# Mutating a minibinder against a type IV Mrr domain-containing protein

The target was a restriction endonuclease type IV Mrr domain-containing protein from the Parcubacteria group.

Target sequence: MNNLKKRKRNRFERLNFLMLQTEKWLGVNNERRVVAAFNEEYPWENKISWLKEVRKATPKEDSEGIDVVFATDVGDIGLQVKSSENARERFVNRQVNGEIDPNIIPVFVSPSYTADDICRIVMSLIAVERKRQMAGSLRHC

Starting binder: MSEDGVSNEELVRRLIRVLERFVRQLQRMIANEDDPDARRFLRKQLRILRQRLREIKQIPKKFLGADRKKRRFALRIIRLFEREMAIEEAEEQ

Computed backbone of the complex, before any changes:
Amino acid sequence: MNNLKKRKRNRFERLNFLMLQTEKWLGVNNERRVVAAFNEEYPWENKISWLKEVRKATPKEDSEGIDVVFATDVGDIGLQVKSSENARERFVNRQVNGEIDPNIIPVFVSPSYTADDICRIVMSLIAVERKRQMAGSLRHC
Amino acid sequence: MSEDGVSNEELVRRLIRVLERFVRQLQRMIANEDDPDARRFLRKQLRILRQRLREIKQIPKKFLGADRKKRRFALRIIRLFEREMAIEEAEEQ
């Protein structure tokens, strides 16, 4: 009984690990898809006057929870790309708990999204954060 | 650039093939599992794997290119799934 139950639990741990590896592999691809969607598929320079640069995060920014940086006319906006909604929700919980900068935007990017889908979804989030930063910078004591 | 003589497209096709083999392995494991809790867990794994396959198959061709780290990661995943299938096949015998 105990040996059989332990053998089944060990199998379950191996299977969970395997599925996690496929998720991680897809996640690396999704960061690149976001950057490519903006820089290769949609030449935003002609359509979005307030956006200056879209780039992958530096190692320091990555250590702070940022995967992609959107440089705007009012400041930088950091994006964290998640491959599942559950992963996005876990990131949000860490922001609420004060472990991660609450201004970083976690976004779920499905592998099925086109570049147009990515740009549309991400731009709506970036535009909202830009407006928040504009309101904050206009607030003087 | 394909430094190992294997294109990125071929590497992803190999990953897809090994995952499809593992779908069949999971189906056999489910069929042979008498414990309802263990069977439920295995069915969950099958759903996850099928979703991963759909997601991988939908990756646009231009995003299949990868730096050396992503290529090594794909190869590691292939080997991990092959090792698990060997374990499970041995237990079936």

Every structure and outcome below was computed, and nothing was measured.

## F41→W and E84→W

This mutant was predicted to be neutral, so the starting binder remained the template. W41 still lay against the target's F12 and L15, but no longer N16. W84 gave up a salt bridge to target R14 while packing against it, which suggests that the bridge was replaceable.

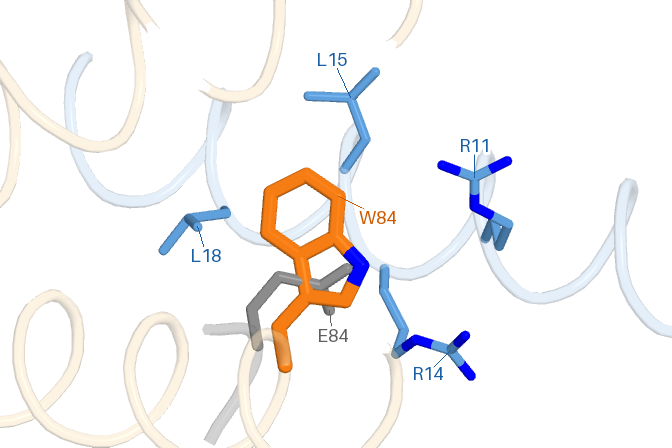
E84→W near target R14, L15 and L18, with the old side chain gray, the new one orange and target residues blue. In every panel, a dashed line is a polar contact in that particular model; the text follows the consensus of the predictions, so the two can differ.

## R52→Q and E55→R

The pair was predicted to be neutral and was not kept. In helix 2, Q52 replaced arginine's salt bridge to target E23 with hydrogen bonds to E23 and the M19 backbone. R55 took over the salt bridge, possibly compensating.

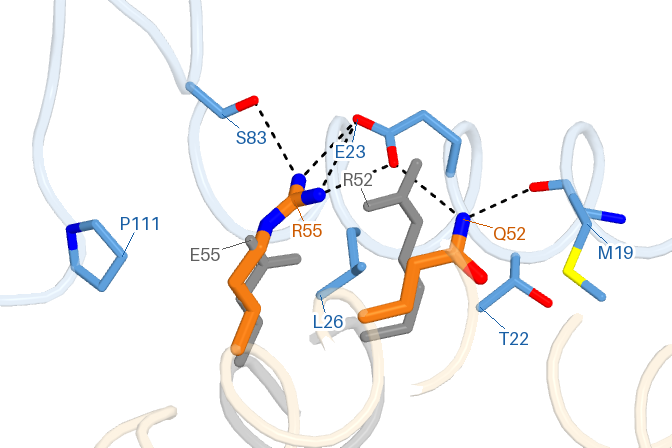
R52→Q and E55→R with target M19, T22, E23 and L26.

## F22→L, D35→N, A38→I and K62→E

The modelled interface deteriorated sharply. Binder residue 22 shifted from target L15 to L18, and I38 stayed on F12. N35 lost the salt bridge to target K8, while E62 turned an attraction to target E41 into a like-charge pairing, a plausible cost.

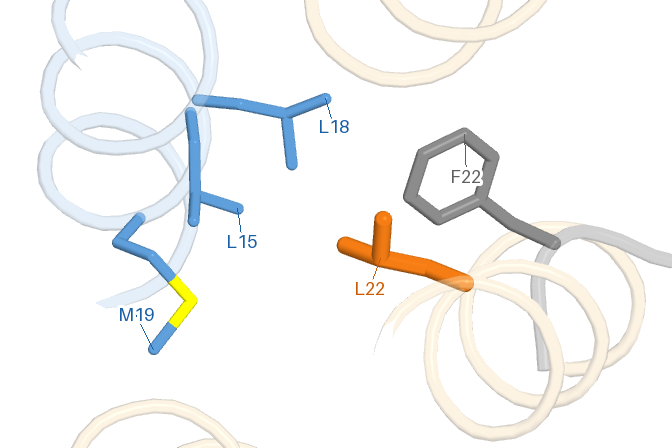
F22→L beside target L15, L18 and M19.

## L26→F, F41→V and L49→G

These mutations were predicted to be deleterious. F26 gained contact with target L15, but V41 kept only F12, and G49 hardly reached M19. Shrinking these helix 2 side chains probably left hydrophobic surface uncovered, and glycine also tends to destabilize helices.

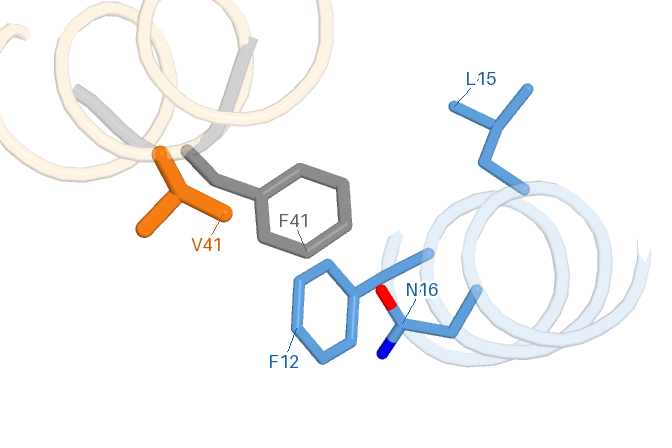
F41→V with target F12, L15 and N16.

## F22→M, R52→N, Q58→V and I77→T

This set was predicted to be strongly deleterious. M22 stayed on target L15, but N52 exchanged T22 and E23 for L26, and V58 left S112. In helix 3, T77 only grazed the target where isoleucine had covered Q21, T22 and W25. The shorter side chains apparently lacked reach.

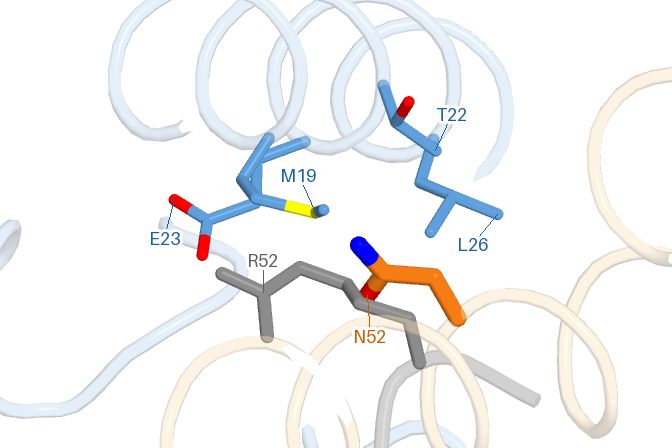
R52→N near target M19, T22, E23 and L26.

## A38→D and A66→Q

The modelled interface held steady, as did the template. D38 added a salt bridge to target K8, perhaps offset by the loss of binder E33's bridge to R11. In the loop after helix 2, A66 had made no lasting contact, and Q66 merely brushed target R32.

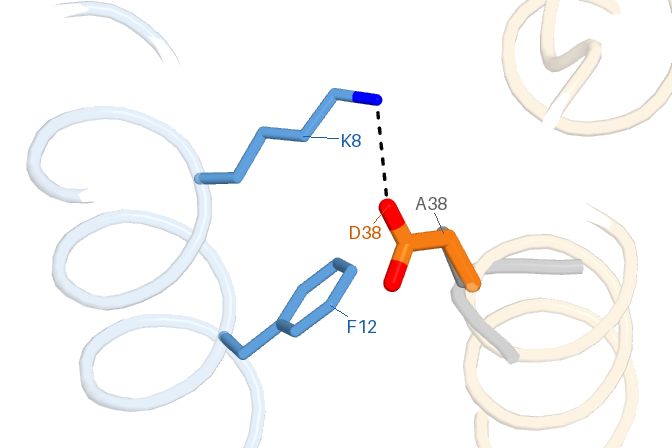
A38→D beside target K8 and F12.

## K70→V and E88→Q

This mutant was predicted to be beneficial and became the template. V70 kept the backbone hydrogen bond to target W25 and extended its packing to R32. Removing a positive charge near that arginine may have helped the neighbouring loop settle, as binder F63 now reached target A115 and I118. The gain came even though Q88 forfeited salt bridges to target R11 and R14.

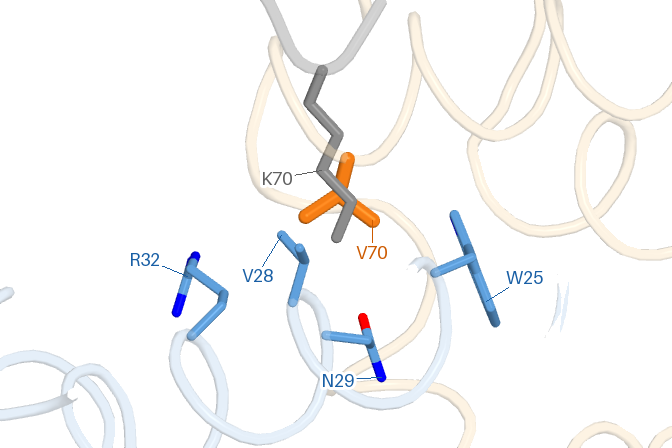
K70→V among target W25, V28, N29 and R32.

## F41→R, G65→I and I87→R

The modelled interface improved, and all three mutations were carried forward. Their own contacts do not explain why: R41 touched only target F12, I65 skimmed W25 and N29, and R87 put a like charge beside R14. The benefit may have been indirect, as binder F22, L26 and I59 gained packing on target M19, L15 and P111, respectively.

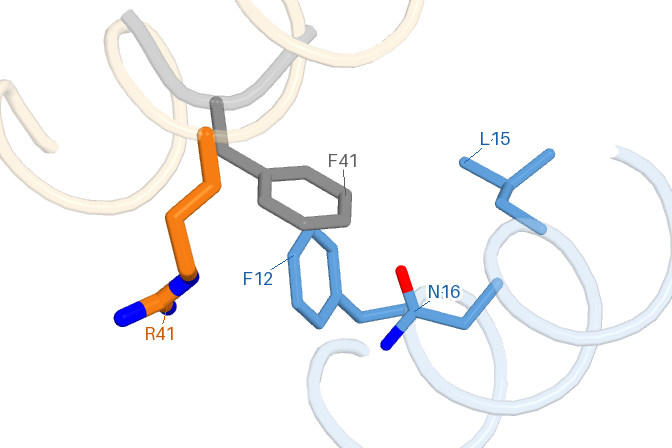
F41→R with target F12, L15 and N16.

## A38→D, E55→R and A66→Q

This combination was predicted to be deleterious. D38 again paired with target K8, and R55 hydrogen-bonded to S83. In this template, however, A66 made a backbone hydrogen bond to target N29 and nestled against R32 and R33, all of which Q66 lost. A previously tolerated mutation may thus have become costly.

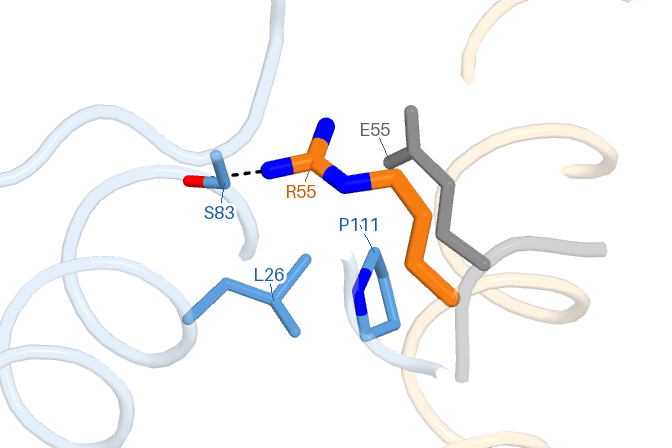
E55→R near target L26, S83 and P111.

## L26→Y, E33→Y, F63→I and F81→L

Here the modelled interface deteriorated markedly. Y26 stayed on target L15, but Y33 lost the salt bridges to K8 and R11, and L81 let go of T22. F63 had lain among target R33, A36, A37, A115 and I118, whereas I63 touched only T114. A branched side chain seemed a poor substitute for the flat ring.

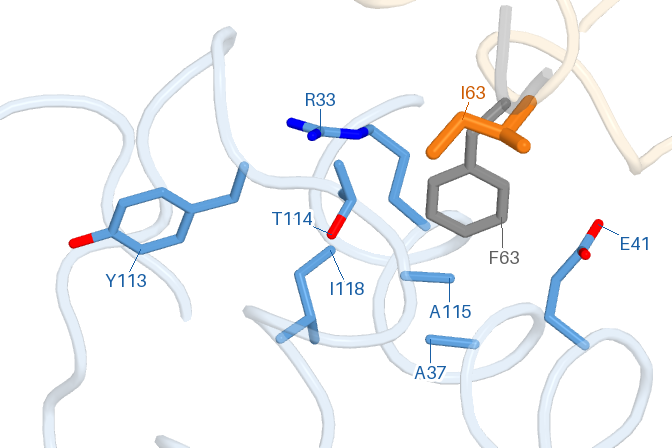
F63→I with target R33, A37, T114, A115 and I118.

## R41→L, Q45→F, I59→M and E84→D

These changes were predicted to be neutral and were set aside. L41 stayed on target F12, M59 on W25 and P111, and D84 kept the salt bridge to R14. F45 traded its F12 contact and a hydrogen bond to N16 for packing on L15, N16 and M19, apparently an even exchange.

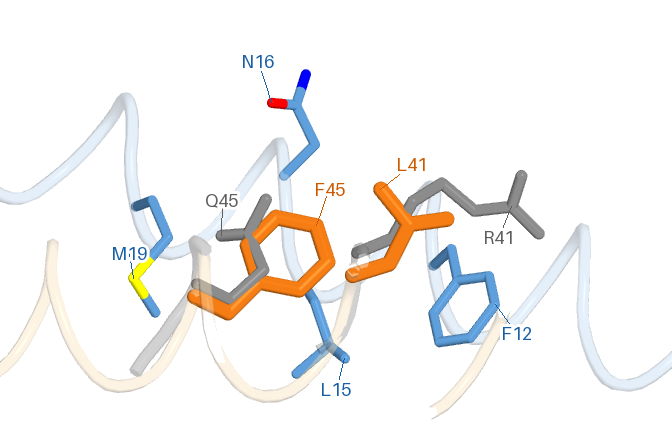
Q45→F and R41→L facing target F12, L15, N16 and M19.

## R41→S, R52→N, A66→D and R68→A

This mutant was predicted to be highly deleterious. S41 scarcely reached target F12, and N52 again lost E23. D66 abandoned target N29, R32 and R33 despite its complementary charge, suggesting that fit mattered more there. Binder position 68 had no stable target contact before or after.

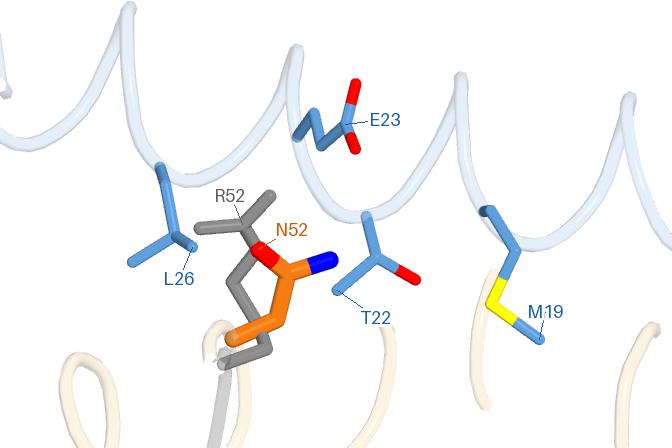
R52→N beside target M19, T22, E23 and L26.

## R52→Q, K69→E, I77→L and L80→R

The set was predicted to be beneficial and became the new template. Q52 hydrogen-bonded to target E23 and the M19 backbone, where arginine had by now only packed on T22 and E23. E69 removed a like charge beside target R32, though it hardly touched that residue. L77 preserved the contacts with target Q21, T22 and W25, and residue 80 moved from F17 to L18. No mutation can take sole credit.

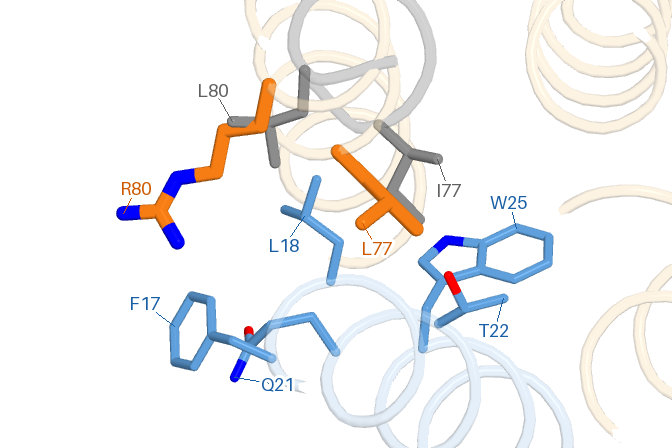
I77→L and L80→R along target F17, L18, Q21, T22 and W25.

## Q45→L, E55→R and A66→Q

With these mutations the modelled interface deteriorated. R55 turned a repulsion from target E23 into a salt bridge, but L45 lost M19 and a hydrogen bond to the F12 backbone. Q66 again left target N29, R32 and R33. The losses seemingly outweighed the better charge pairing.

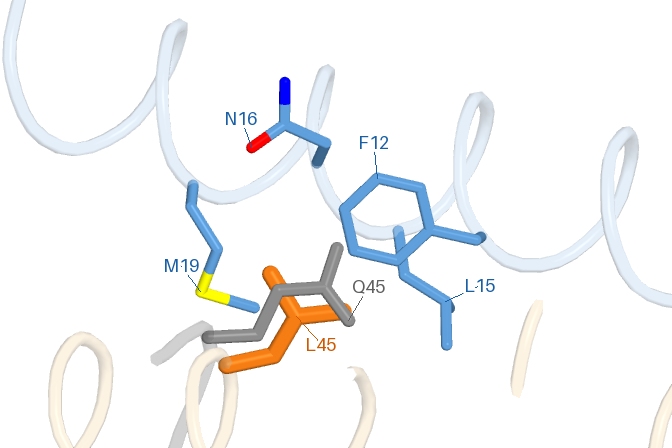
Q45→L with target F12, L15, N16 and M19.

## R41→A, I59→V and R87→A

Trimming these side chains was predicted to be deleterious. A41 still met target F12, but V59 switched from W25 to P111, and A87 lost R14. Binder Q58 and P60 also came off the target loop around S112, hinting that I59 had helped position them.

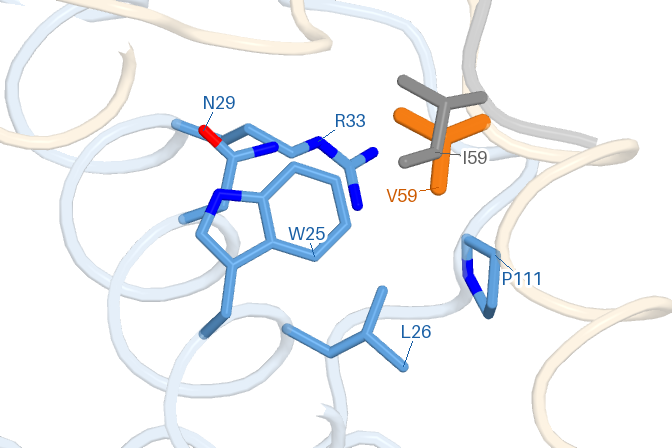
I59→V near target W25, R33 and P111.

## Q25→F, I59→V, F63→W and F81→Y

The modelled interface deteriorated severely. F25 gained packing on target R11, W63 kept phenylalanine's partners but lost the backbone hydrogen bond to R33, and Y81 added hydrogen bonds to L18 and T22. V59 again left target W25 as binder Q58 and P60 lost their contacts. These changes do not readily explain so large a decline.

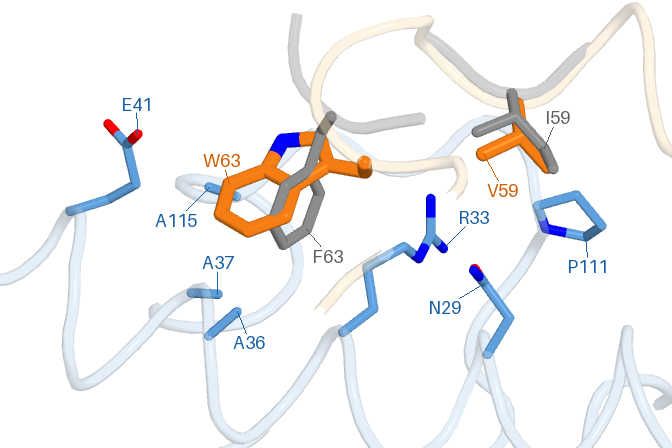
F63→W and I59→V among target R33, A36, A37, P111 and A115.

## Q27→E and A66→Q

This pair was predicted to be deleterious. Binder position 27 made no lasting target contact either way, so Q66 was the likelier cause. It lost the backbone hydrogen bond to target N29 and only grazed R32 and A36, consistent with a site suited to a small residue.

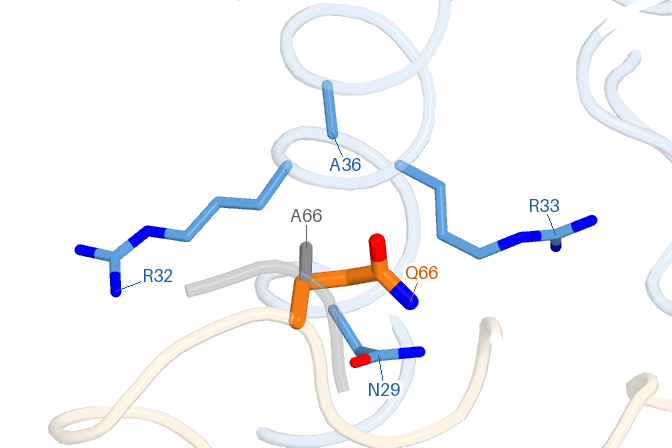
A66→Q beside target N29, R32, R33 and A36.

## The final design

The best design carried F41→R, R52→Q, G65→I, K69→E, K70→V, I77→L, L80→R, I87→R and E88→Q. It was predicted to be far better than the starting binder, with a confidently modelled interface.

Final binder: MSEDGVSNEELVRRLIRVLERFVRQLQRMIANEDDPDARRRLRKQLRILRQQLREIKQIPKKFLIADREVRRFALRLIRRFEREMARQEAEEQ

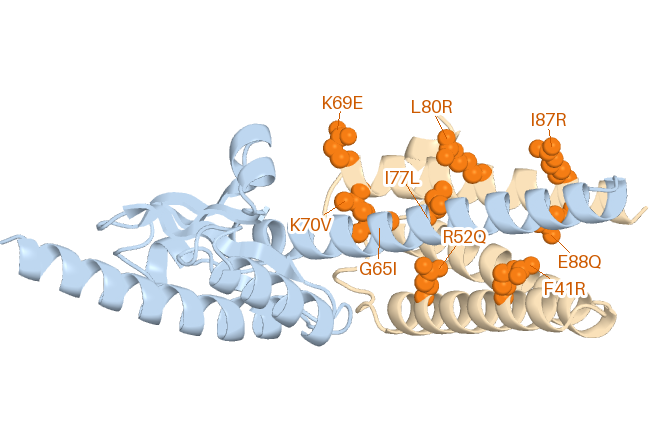
The final complex, with the target pale blue, the binder pale orange and side chains that differ from the start as orange spheres.

## What this target wants

Most mutations were tested in groups, so these preferences are inferences. The predictions favor covering the target's helical face from F12 to W25 with substantial side chains: binder F22, L26 and L49 around L15 and M19, F81 on L18, and leucine or isoleucine at 77 against T22 and W25. Binder position 41, over target F12, accepted large residues of varied chemistry, while every mutant with valine, serine or alanine there fared worse. At binder position 52, glutamine or arginine reached target E23, and asparagine fell short.

Around target W25, N29, R32 and R33, the models favor a closely fitted binder loop, with isoleucine or methionine at 59, phenylalanine at 63 and alanine at 66, followed by valine at 70 and no lysine at 69. Acidic binder residues at 33, 84 and 91 complemented target K8, R11 and R14, but extra salt bridges did not reliably help. The predictions argue against shortening the packing side chains, replacing F63, or enlarging A66 once it sits against the target.